# Substitutions in a nanobody designed against a Bacillus response regulator

The target was a response regulator transcription factor from an unclassified Bacillus, possibly just one domain of it.

Target sequence: MSKILLVDDEERMLQLLKLYLHPHGFHCYSVNSGTKAIQYLKKHAVEPVLMDVMMPEKNGWETVKEIRTFSNVPIVMLTARDQFPDIISSVENGANGHLTKPINEEQLLFHIENLIEDGHNICQMNYI

Starting nanobody: QVQLVESGGGLVQAGDSLRLACAASGITSSIRIMGWFRQAPGKEREYIARISRSRRSIYYADSVKGRYTISRDNAKNTAYLQMNSLKPEDTANYYCAASNFFGEDIGEELFQYWGQGTQVTVSS

Folding the sequences together gives this model.
Amino acid sequence: MSKILLVDDEERMLQLLKLYLHPHGFHCYSVNSGTKAIQYLKKHAVEPVLMDVMMPEKNGWETVKEIRTFSNVPIVMLTARDQFPDIISSVENGANGHLTKPINEEQLLFHIENLIEDGHNICQMNYI
Amino acid sequence: QVQLVESGGGLVQAGDSLRLACAASGITSSIRIMGWFRQAPGKEREYIARISRSRRSIYYADSVKGRYTISRDNAKNTAYLQMNSLKPEDTANYYCAASNFFGEDIGEELFQYWGQGTQVTVSS
């Protein structure tokens, strides 16, 4: 059973992501800031992290860059922006995937399947 | 942190088949996409195939669609390119590439690791 960290300052998004992921056997943990995400990851193992870009104080790109100083955890960026420079920014800061809002459940699960190692228990029927 | 080594190139006759392999080493658990490129003499490098870690996101260029098959063995950290019905136009240096980033529309610029290439020559 995979543990997943959700990072978004908007509670409605956290609840939506939990709604999408819980039926597929994920144990979802959530924080509402980049600073809290960093603190959590220094103490706990998860795989993967879903990281919102637009957060107050410390945005998602800044947060990923800092996480990479101590962790190689798989990270998907969640963004309202799908322009090519934004995808490159995600890669340059060390993210492993990029999803554009509004988040589609099927696309989310497909990205997670391609982010984590094959030994994790993901329901494959959700992709067919 | 990731090294890619291609094998399986060589000289064949038109109509023959070849299977290329790309063995990854180093921090291979980070690889989300593996792909194949080729560069013929006097031409730009062509993005010809890609496969995701799940093996369910696959791309082929129109030039090879129906003749080439990409696959991967995640336990061996190896991608394969089965090339059938080879033509003289398929003569090129073939490069394996990989990325830690997953995306369905990933272009050449998002591939982070590259092999040295293996030559495929198809004679008439």
């Amino acid at each position: 059973m995979s543990k997943i960290l959700l990072v978004d300052d908007e509670e409605r998004m956290l609840q939506l992501l939990k709604l999408y992921l819980h039926p597929h056997g994920f144990h979802c943990y959530s924080v509402n800031s980049g600073t809290k995400a960093i603190q959590y990851l220094k103490k706990h193992a998860v795989e993967p992290v879903l990281m919102d870009v637009m957060m107050p104080e410390k945005n998602g790109w800044e947060t990923v860059k800092e996480i990479r100083t101590f962790s190689n955890v798989p990270i998907v960026m969640l963004t309202a922006r799908d322009q090519f420079p934004d995808i490159i920014s995600s890669v340059e800061n060390g993210a492993n995937g990029h999803l554009t809002k509004p988040i589609n459940e099927e696309q989310l699960l497909f990205h997670i399947e391609n982010l984590i190692e094959d030994g994790h228990n993901i329901c494959q029927m959700n992709y067919i | 942190q990731v090294q890619l080594v291609e094998s399986g190139g060589g000289l064949v006759q038109a109509g023959d088949s070849l299977r290329l392999a790309c063995a990854a080493s180093g921090i291979t658990s980070s690889i989300r996409i593996m792909g194949w490129f080729r560069q013929a003499p006097g031409k730009e490098r062509e993005y010809i195939a890609r496969i995701s870690r799940s093996r369910r996101s696959i791309y082929y260029a129109d030039s090879v669609k129906g003749r080439y098959t990409i696959s991967r063995d995640n336990a061996k950290n190896t991608a394969y390119l089965q090339m059938n019905s080879l033509k003289p136009e398929d003569t090129a240096n073939y490069y394996c590439a990989a990325s830690n980033f997953f995306g369905e529309d990933i272009g050449e610029e998002l591939f982070q690791y590259w092999g040295q290439g293996t030559q495929v020559t198809v004679s008439s």

Numbering runs sequentially along each chain, without an antibody scheme. Every structure and outcome here was computed, and nothing was measured.

The starting nanobody reached two target helices and the loop and strand between them. In CDR3, F101 lay against the target's I87, V91 and A95 through H98, while F102 met target F110, H111 and N114 and paired backbones with target N96. CDR2 made polar contacts with target E113, N114 and L115, and R32 of CDR1 rested on target N96 and L115. Each step was compared with the parent, the best design up to that point.

## Step 1: S54N + F101L

Predicted binding was weaker with S54N + F101L. The variant could not be placed reliably, so only the old contacts offer clues. The binder's S54 had hydrogen-bonded to target N114, and its F101 had covered a broad patch that leucine may be too small to fill. The parent stayed.

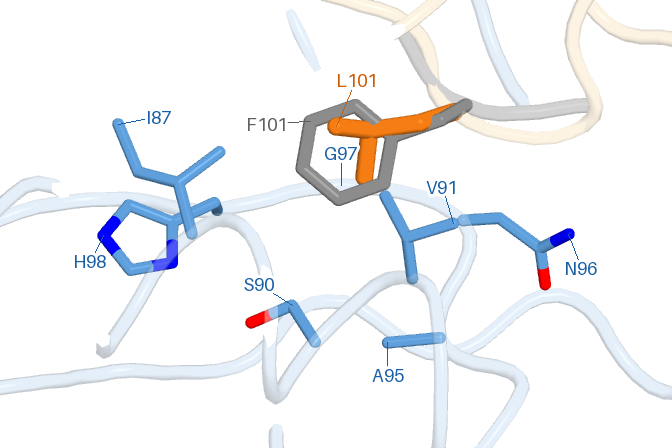
F101L beside target I87, V91 and A95 through H98, with the old side chain gray, the new one orange and target residues blue. Each close-up shows one of several predicted models, with close polar atoms joined by dashes; the discussion ignores those that don't recur across predictions.

## Step 2: S52L + L110F

S52L + L110F came out far behind in the prediction, with no dependable binding arrangement, and was dropped. Leucine could not reproduce the side-chain hydrogen bond from the binder's S52 in CDR2 to target N114. Phenylalanine may also have been awkward where CDR3's L110 had touched target V91.

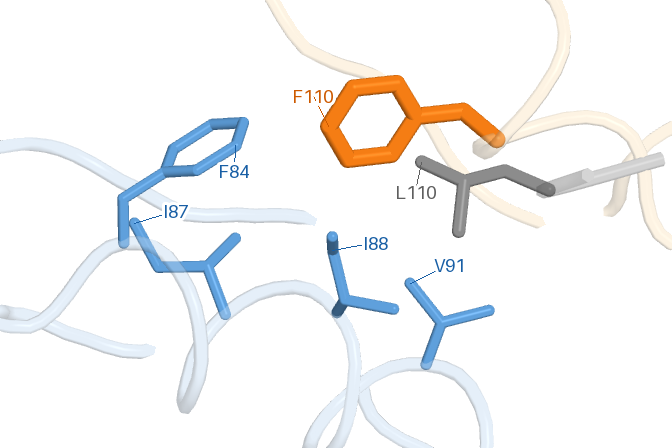
L110F with target F84, I87, I88 and V91.

## Step 3: S29L + R32Y + S52I + F101Y

The combination S29L + R32Y + S52I + F101Y scored far below the parent and was discarded. Its placement was uncertain. The binder's S29 had only grazed target E117, but position 52 again lost its hydroxyl, and position 101 brought one to a partly greasy patch. No single substitution could be blamed.

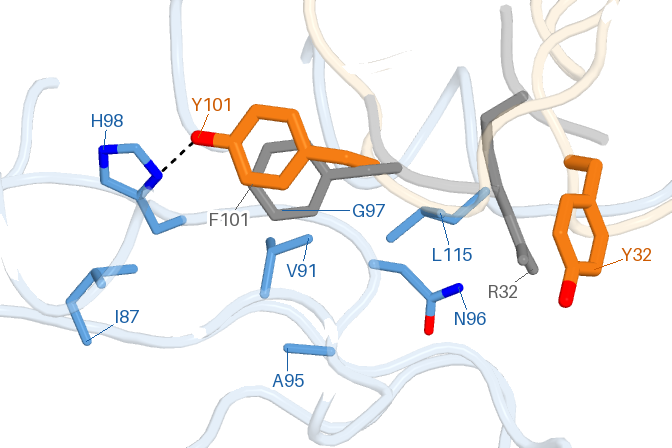
F101Y and R32Y with target I87, V91, N96, H98 and L115.

## Step 4: S29V + R53L + F102L + E109L

S29V + R53L + F102L + E109L was expected to reduce affinity sharply. The model again found no trustworthy arrangement. Plausible costs were the binder's R53 hydrogen bond to the target L115 backbone and the fit of its F102 ring against target F110, H111 and N114. None of these substitutions was kept.

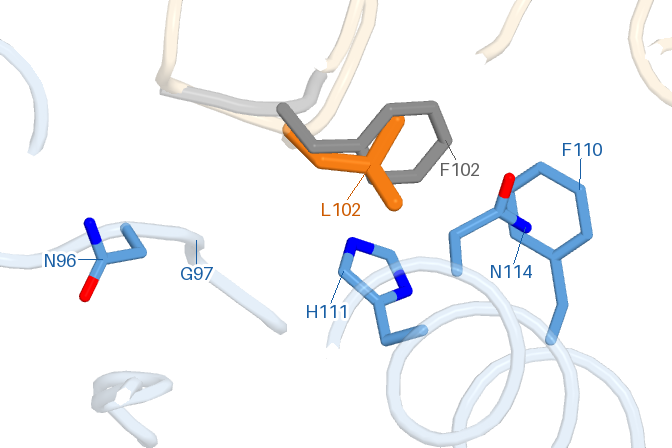
F102L with target N96, F110, H111 and N114.

## Step 5: R32W + E109W

With R32W + E109W, the design fell behind in the prediction. Both tryptophans touched more of the target: W32 added P74, and W109 spread from F84 to I87 and I88. However, binder positions 32 and 53 lost their hydrogen bonds to the target L115 backbone, and S54 lost its backbone bond to target N114. The added surface apparently did not compensate, and the parent remained.

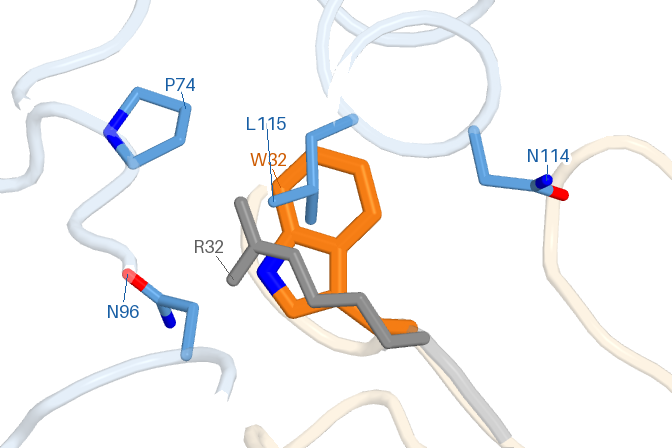
R32W with target P74, N96, N114 and L115.

## Step 6: E104R + L110A

E104R + L110A gave weaker predicted binding and was set aside. The binder's E104 had leaned on target F110, whereas arginine merely brushed target Q107. Alanine at binder position 110 hardly reached target V91, probably because it was too short. CDR2 also lost hydrogen bonds, despite a few new contacts nearby.

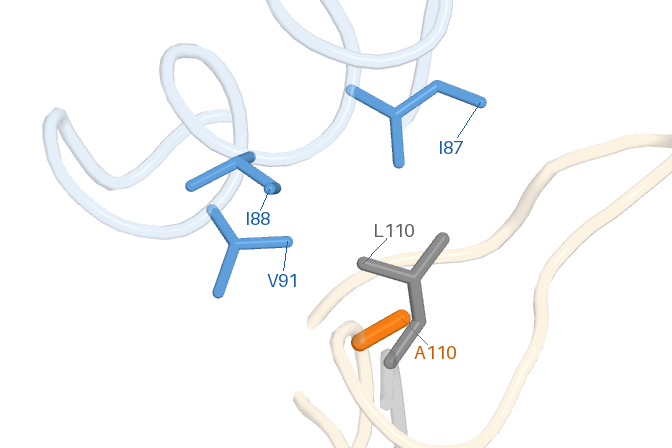
L110A with target I87, I88 and V91.

## Step 7: R55S + L110H

The R55S + L110H variant scored below the parent, which was retained. Binder position 55 had no lasting target contact with either side chain. The new H110 touched target I87 as well as V91, but the binder's E109 left target F84. A polar imidazole may suit this hydrophobic helix face less well than leucine.

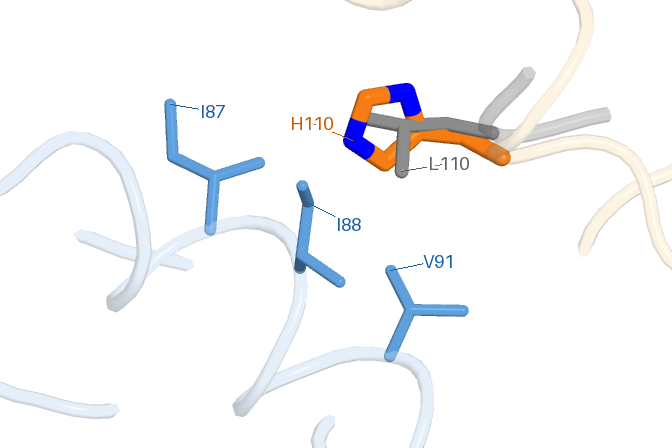
L110H with target I87, I88 and V91.

## Step 8: R32Y + N100R + D105Y + L110I

R32Y + N100R + D105Y + L110I came out ahead in the prediction and became the parent. On the binder, Y32 preserved the hydrogen bond to the target L115 backbone, R100 kept the backbone bond to target N96, and I110 still met target V91.

Y105 reached target F84, where aspartate had made no steady contact, and E109 gained target I88, although S54 left target E113. Wider coverage of the hydrophobic helix may have helped, but no substitution was isolated. R32Y had also been in step 3, so a failed combination did not rule out its members.

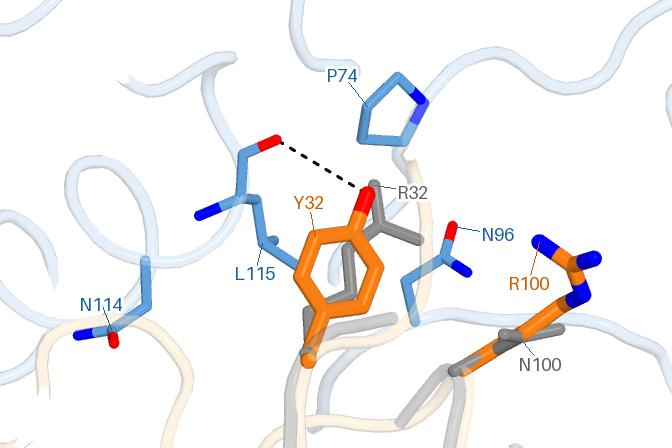
R32Y and N100R with target P74, N96, N114 and L115.

## Step 9: S30R + G107L

Predicted binding was stronger after S30R + G107L, and both were carried forward. Neither original residue had held a steady target contact. Now R30 in CDR1 lay against target P74, and L107 in CDR3 covered target F84 and I87, a natural match for leucine. The binder's Y105 traded target F84 for a hydrogen bond to the target H98 backbone. The gain probably came from widening the interface.

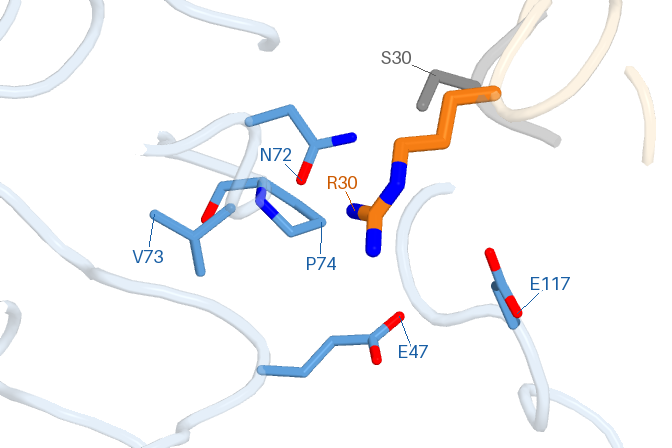
S30R with target E47, N72, P74 and E117.

## Step 10: F101L + F102Y

F101L + F102Y was expected to reduce affinity and was not adopted. The binder's Y102 reproduced the phenylalanine's contacts, but L101 lost target I87, S90 and H98. CDR2 hydrogen bonds to target N114 and the I116 backbone also disappeared, while binder S29 gained one to target N72. The smaller footprint at 101 was a likely cost, though the added hydroxyl at 102 could have contributed.

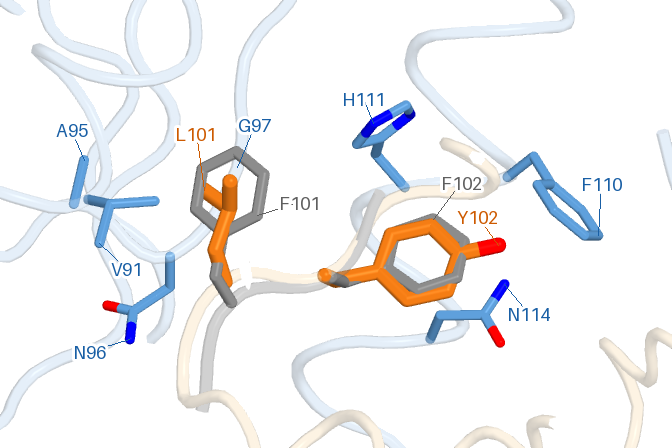
F101L and F102Y with target V91, N96, F110, H111 and N114.

## Step 11: R30H + R100S

R30H + R100S scored about level with the parent, which stayed in place. The binder's H30 kept target P74 and added a hydrogen bond to the target N72 backbone, while Y105 lost its bond to target H98. S100 still bonded to target N96, as asparagine and arginine had. That link used the binder's backbone, which may explain the tolerance.

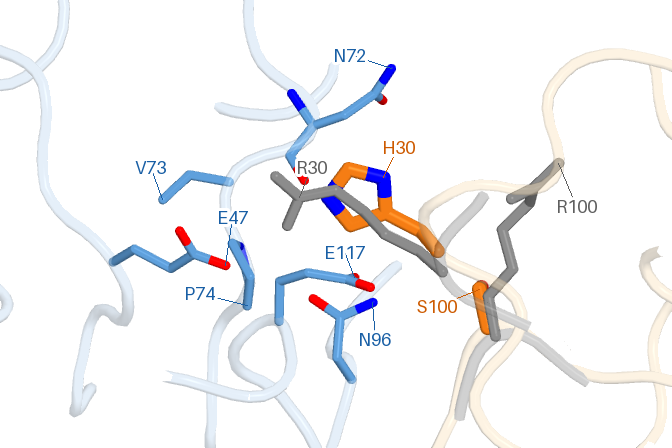
R30H and R100S with target N72, P74 and N96.

## Step 12: Y32W + S52R + F102P + E109K

Predicted binding was much weaker for Y32W + S52R + F102P + E109K, which had no reliable placement and was discarded. Proline removed the ring at binder position 102 and, lacking an amide hydrogen, may have disrupted backbone pairing with target N96. Arginine at binder position 52 could also have crowded target N114.

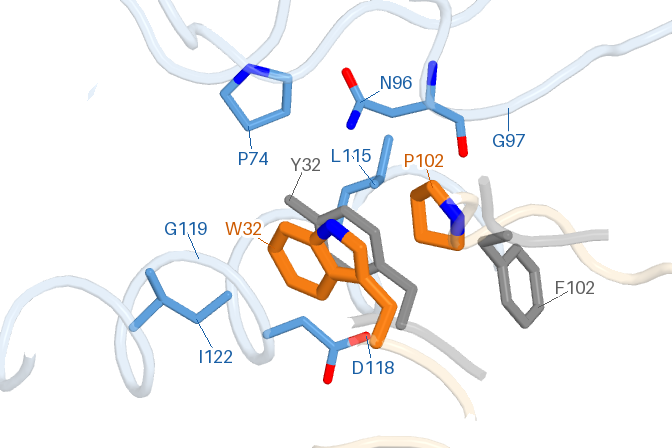
Y32W and F102P with target P74, N96, G97 and L115.

## Step 13: I33L + R53K

I33L + R53K was expected to enhance affinity and gave the next parent. The contacts did not explain why. Binder position 33 had no steady target contact before or after, and K53 only skimmed target E117, giving up arginine's hydrogen bond to the target I116 backbone. The binder's S57 also loosened from target F110.

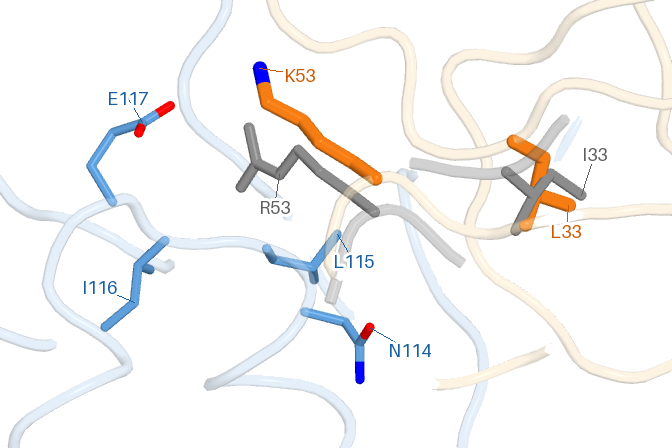
R53K and I33L with target N114, L115, I116 and E117.

## Step 14: Y32F + S57W

The prediction put Y32F + S57W behind the parent, so neither was kept. The binder's W57 settled against target F110, and its R30 gained a salt bridge to target E117. F32 stayed on target N96 and L115 and added N114, but without a hydroxyl it lost the hydrogen bond to the L115 backbone. As in step 5, that loss may have outweighed extra contact.

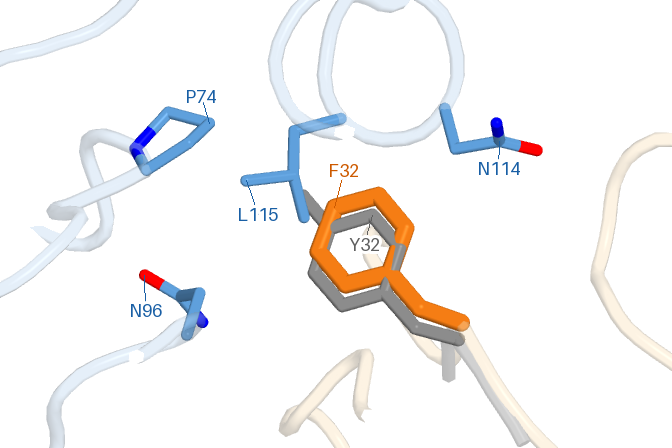
Y32F with target P74, N96, N114 and L115.

## Step 15: R56S + F101V

R56S + F101V scored below the parent and was dropped. The binder's S56 exchanged a salt bridge with target E113 for a hydrogen bond to target N114. V101 retained only target V91 from phenylalanine's broad patch, and the binder's I110 lost hold of that valine. Either shortened side chain could account for the decline.

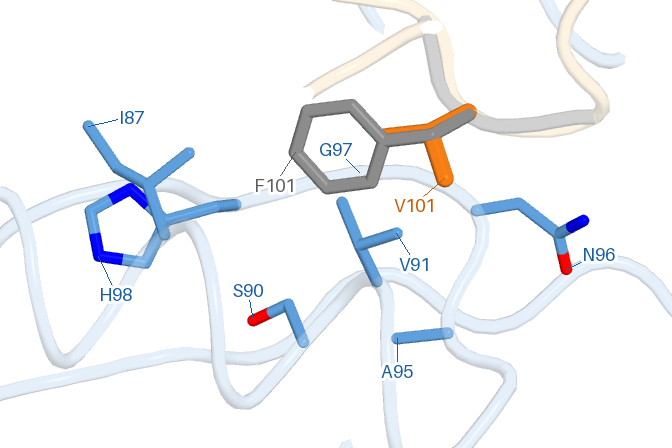
F101V with target I87, V91, N96, G97 and H98.

## Step 16: Y32F + S52N + R100K + E109F

Y32F + S52N + R100K + E109F finished far behind in the prediction, leaving the parent unchanged. The binder's N52 hydrogen-bonded to target N114, K100 kept the backbone link to target N96, and F109 exchanged target F84 for I87 while keeping I88. F32 again lacked the bond to target L115, and binder I110 left target V91. These changes only partly explained so large a drop.

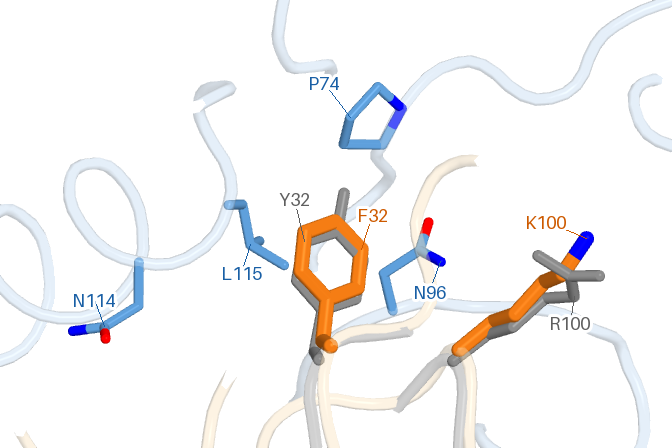
Y32F and R100K with target P74, N96, N114 and L115.

## The final design and what the target wants

The best design came from step 13 and carried S30R + R32Y + I33L + R53K + N100R + D105Y + G107L + L110I. Its predicted binding was much stronger than the start's, and its interface was modelled with confidence.

Final nanobody: QVQLVESGGGLVQAGDSLRLACAASGITSRIYLMGWFRQAPGKEREYIARISKSRRSIYYADSVKGRYTISRDNAKNTAYLQMNSLKPEDTANYYCAASRFFGEYILEEIFQYWGQGTQVTVSS

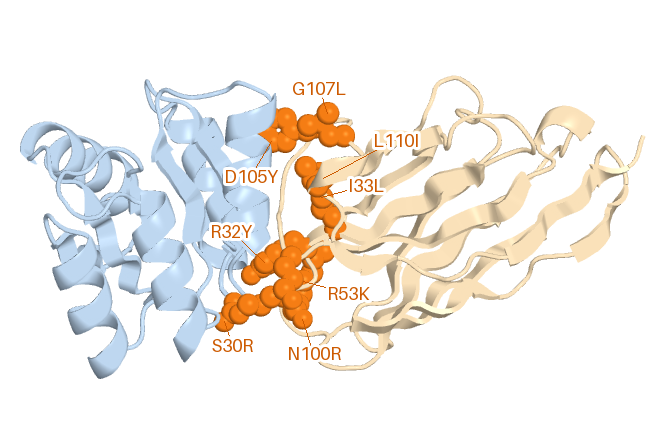
The whole final complex, with the target pale blue, the binder pale orange and side chains that differ from the start as orange spheres.

Substitutions always came in groups, so preferences at single positions are inferences. The predictions favored a CDR3 core of two phenylalanines: F101 across target I87, V91 and N96 through H98, and F102 against target F110, H111 and N114. Backbone bonds from binder positions 100 and 102 held target N96, and the side chain at 100 seemed flexible in identity. The target's helix face of F84, I87, I88 and V91 suited the binder's hydrophobic Y105, L107 and I110, alongside its original E109.

Around that core, the predictions favored polar side chains. Binder position 32 did best with a donor able to reach the target L115 backbone, such as tyrosine. Binder S54 bonded to target N114, and R56 paired with target E113. Arginine at binder position 30 covered target N72 and P74 and formed a salt bridge with target E47 in the final model, though histidine appeared tolerable.

The predictions argued against replacing the binder's F101, F102 or E109, putting phenylalanine or tryptophan at 32, or using alanine, histidine or phenylalanine at 110. They also favored keeping binder position 52 small, since every variant that replaced that serine fell far behind.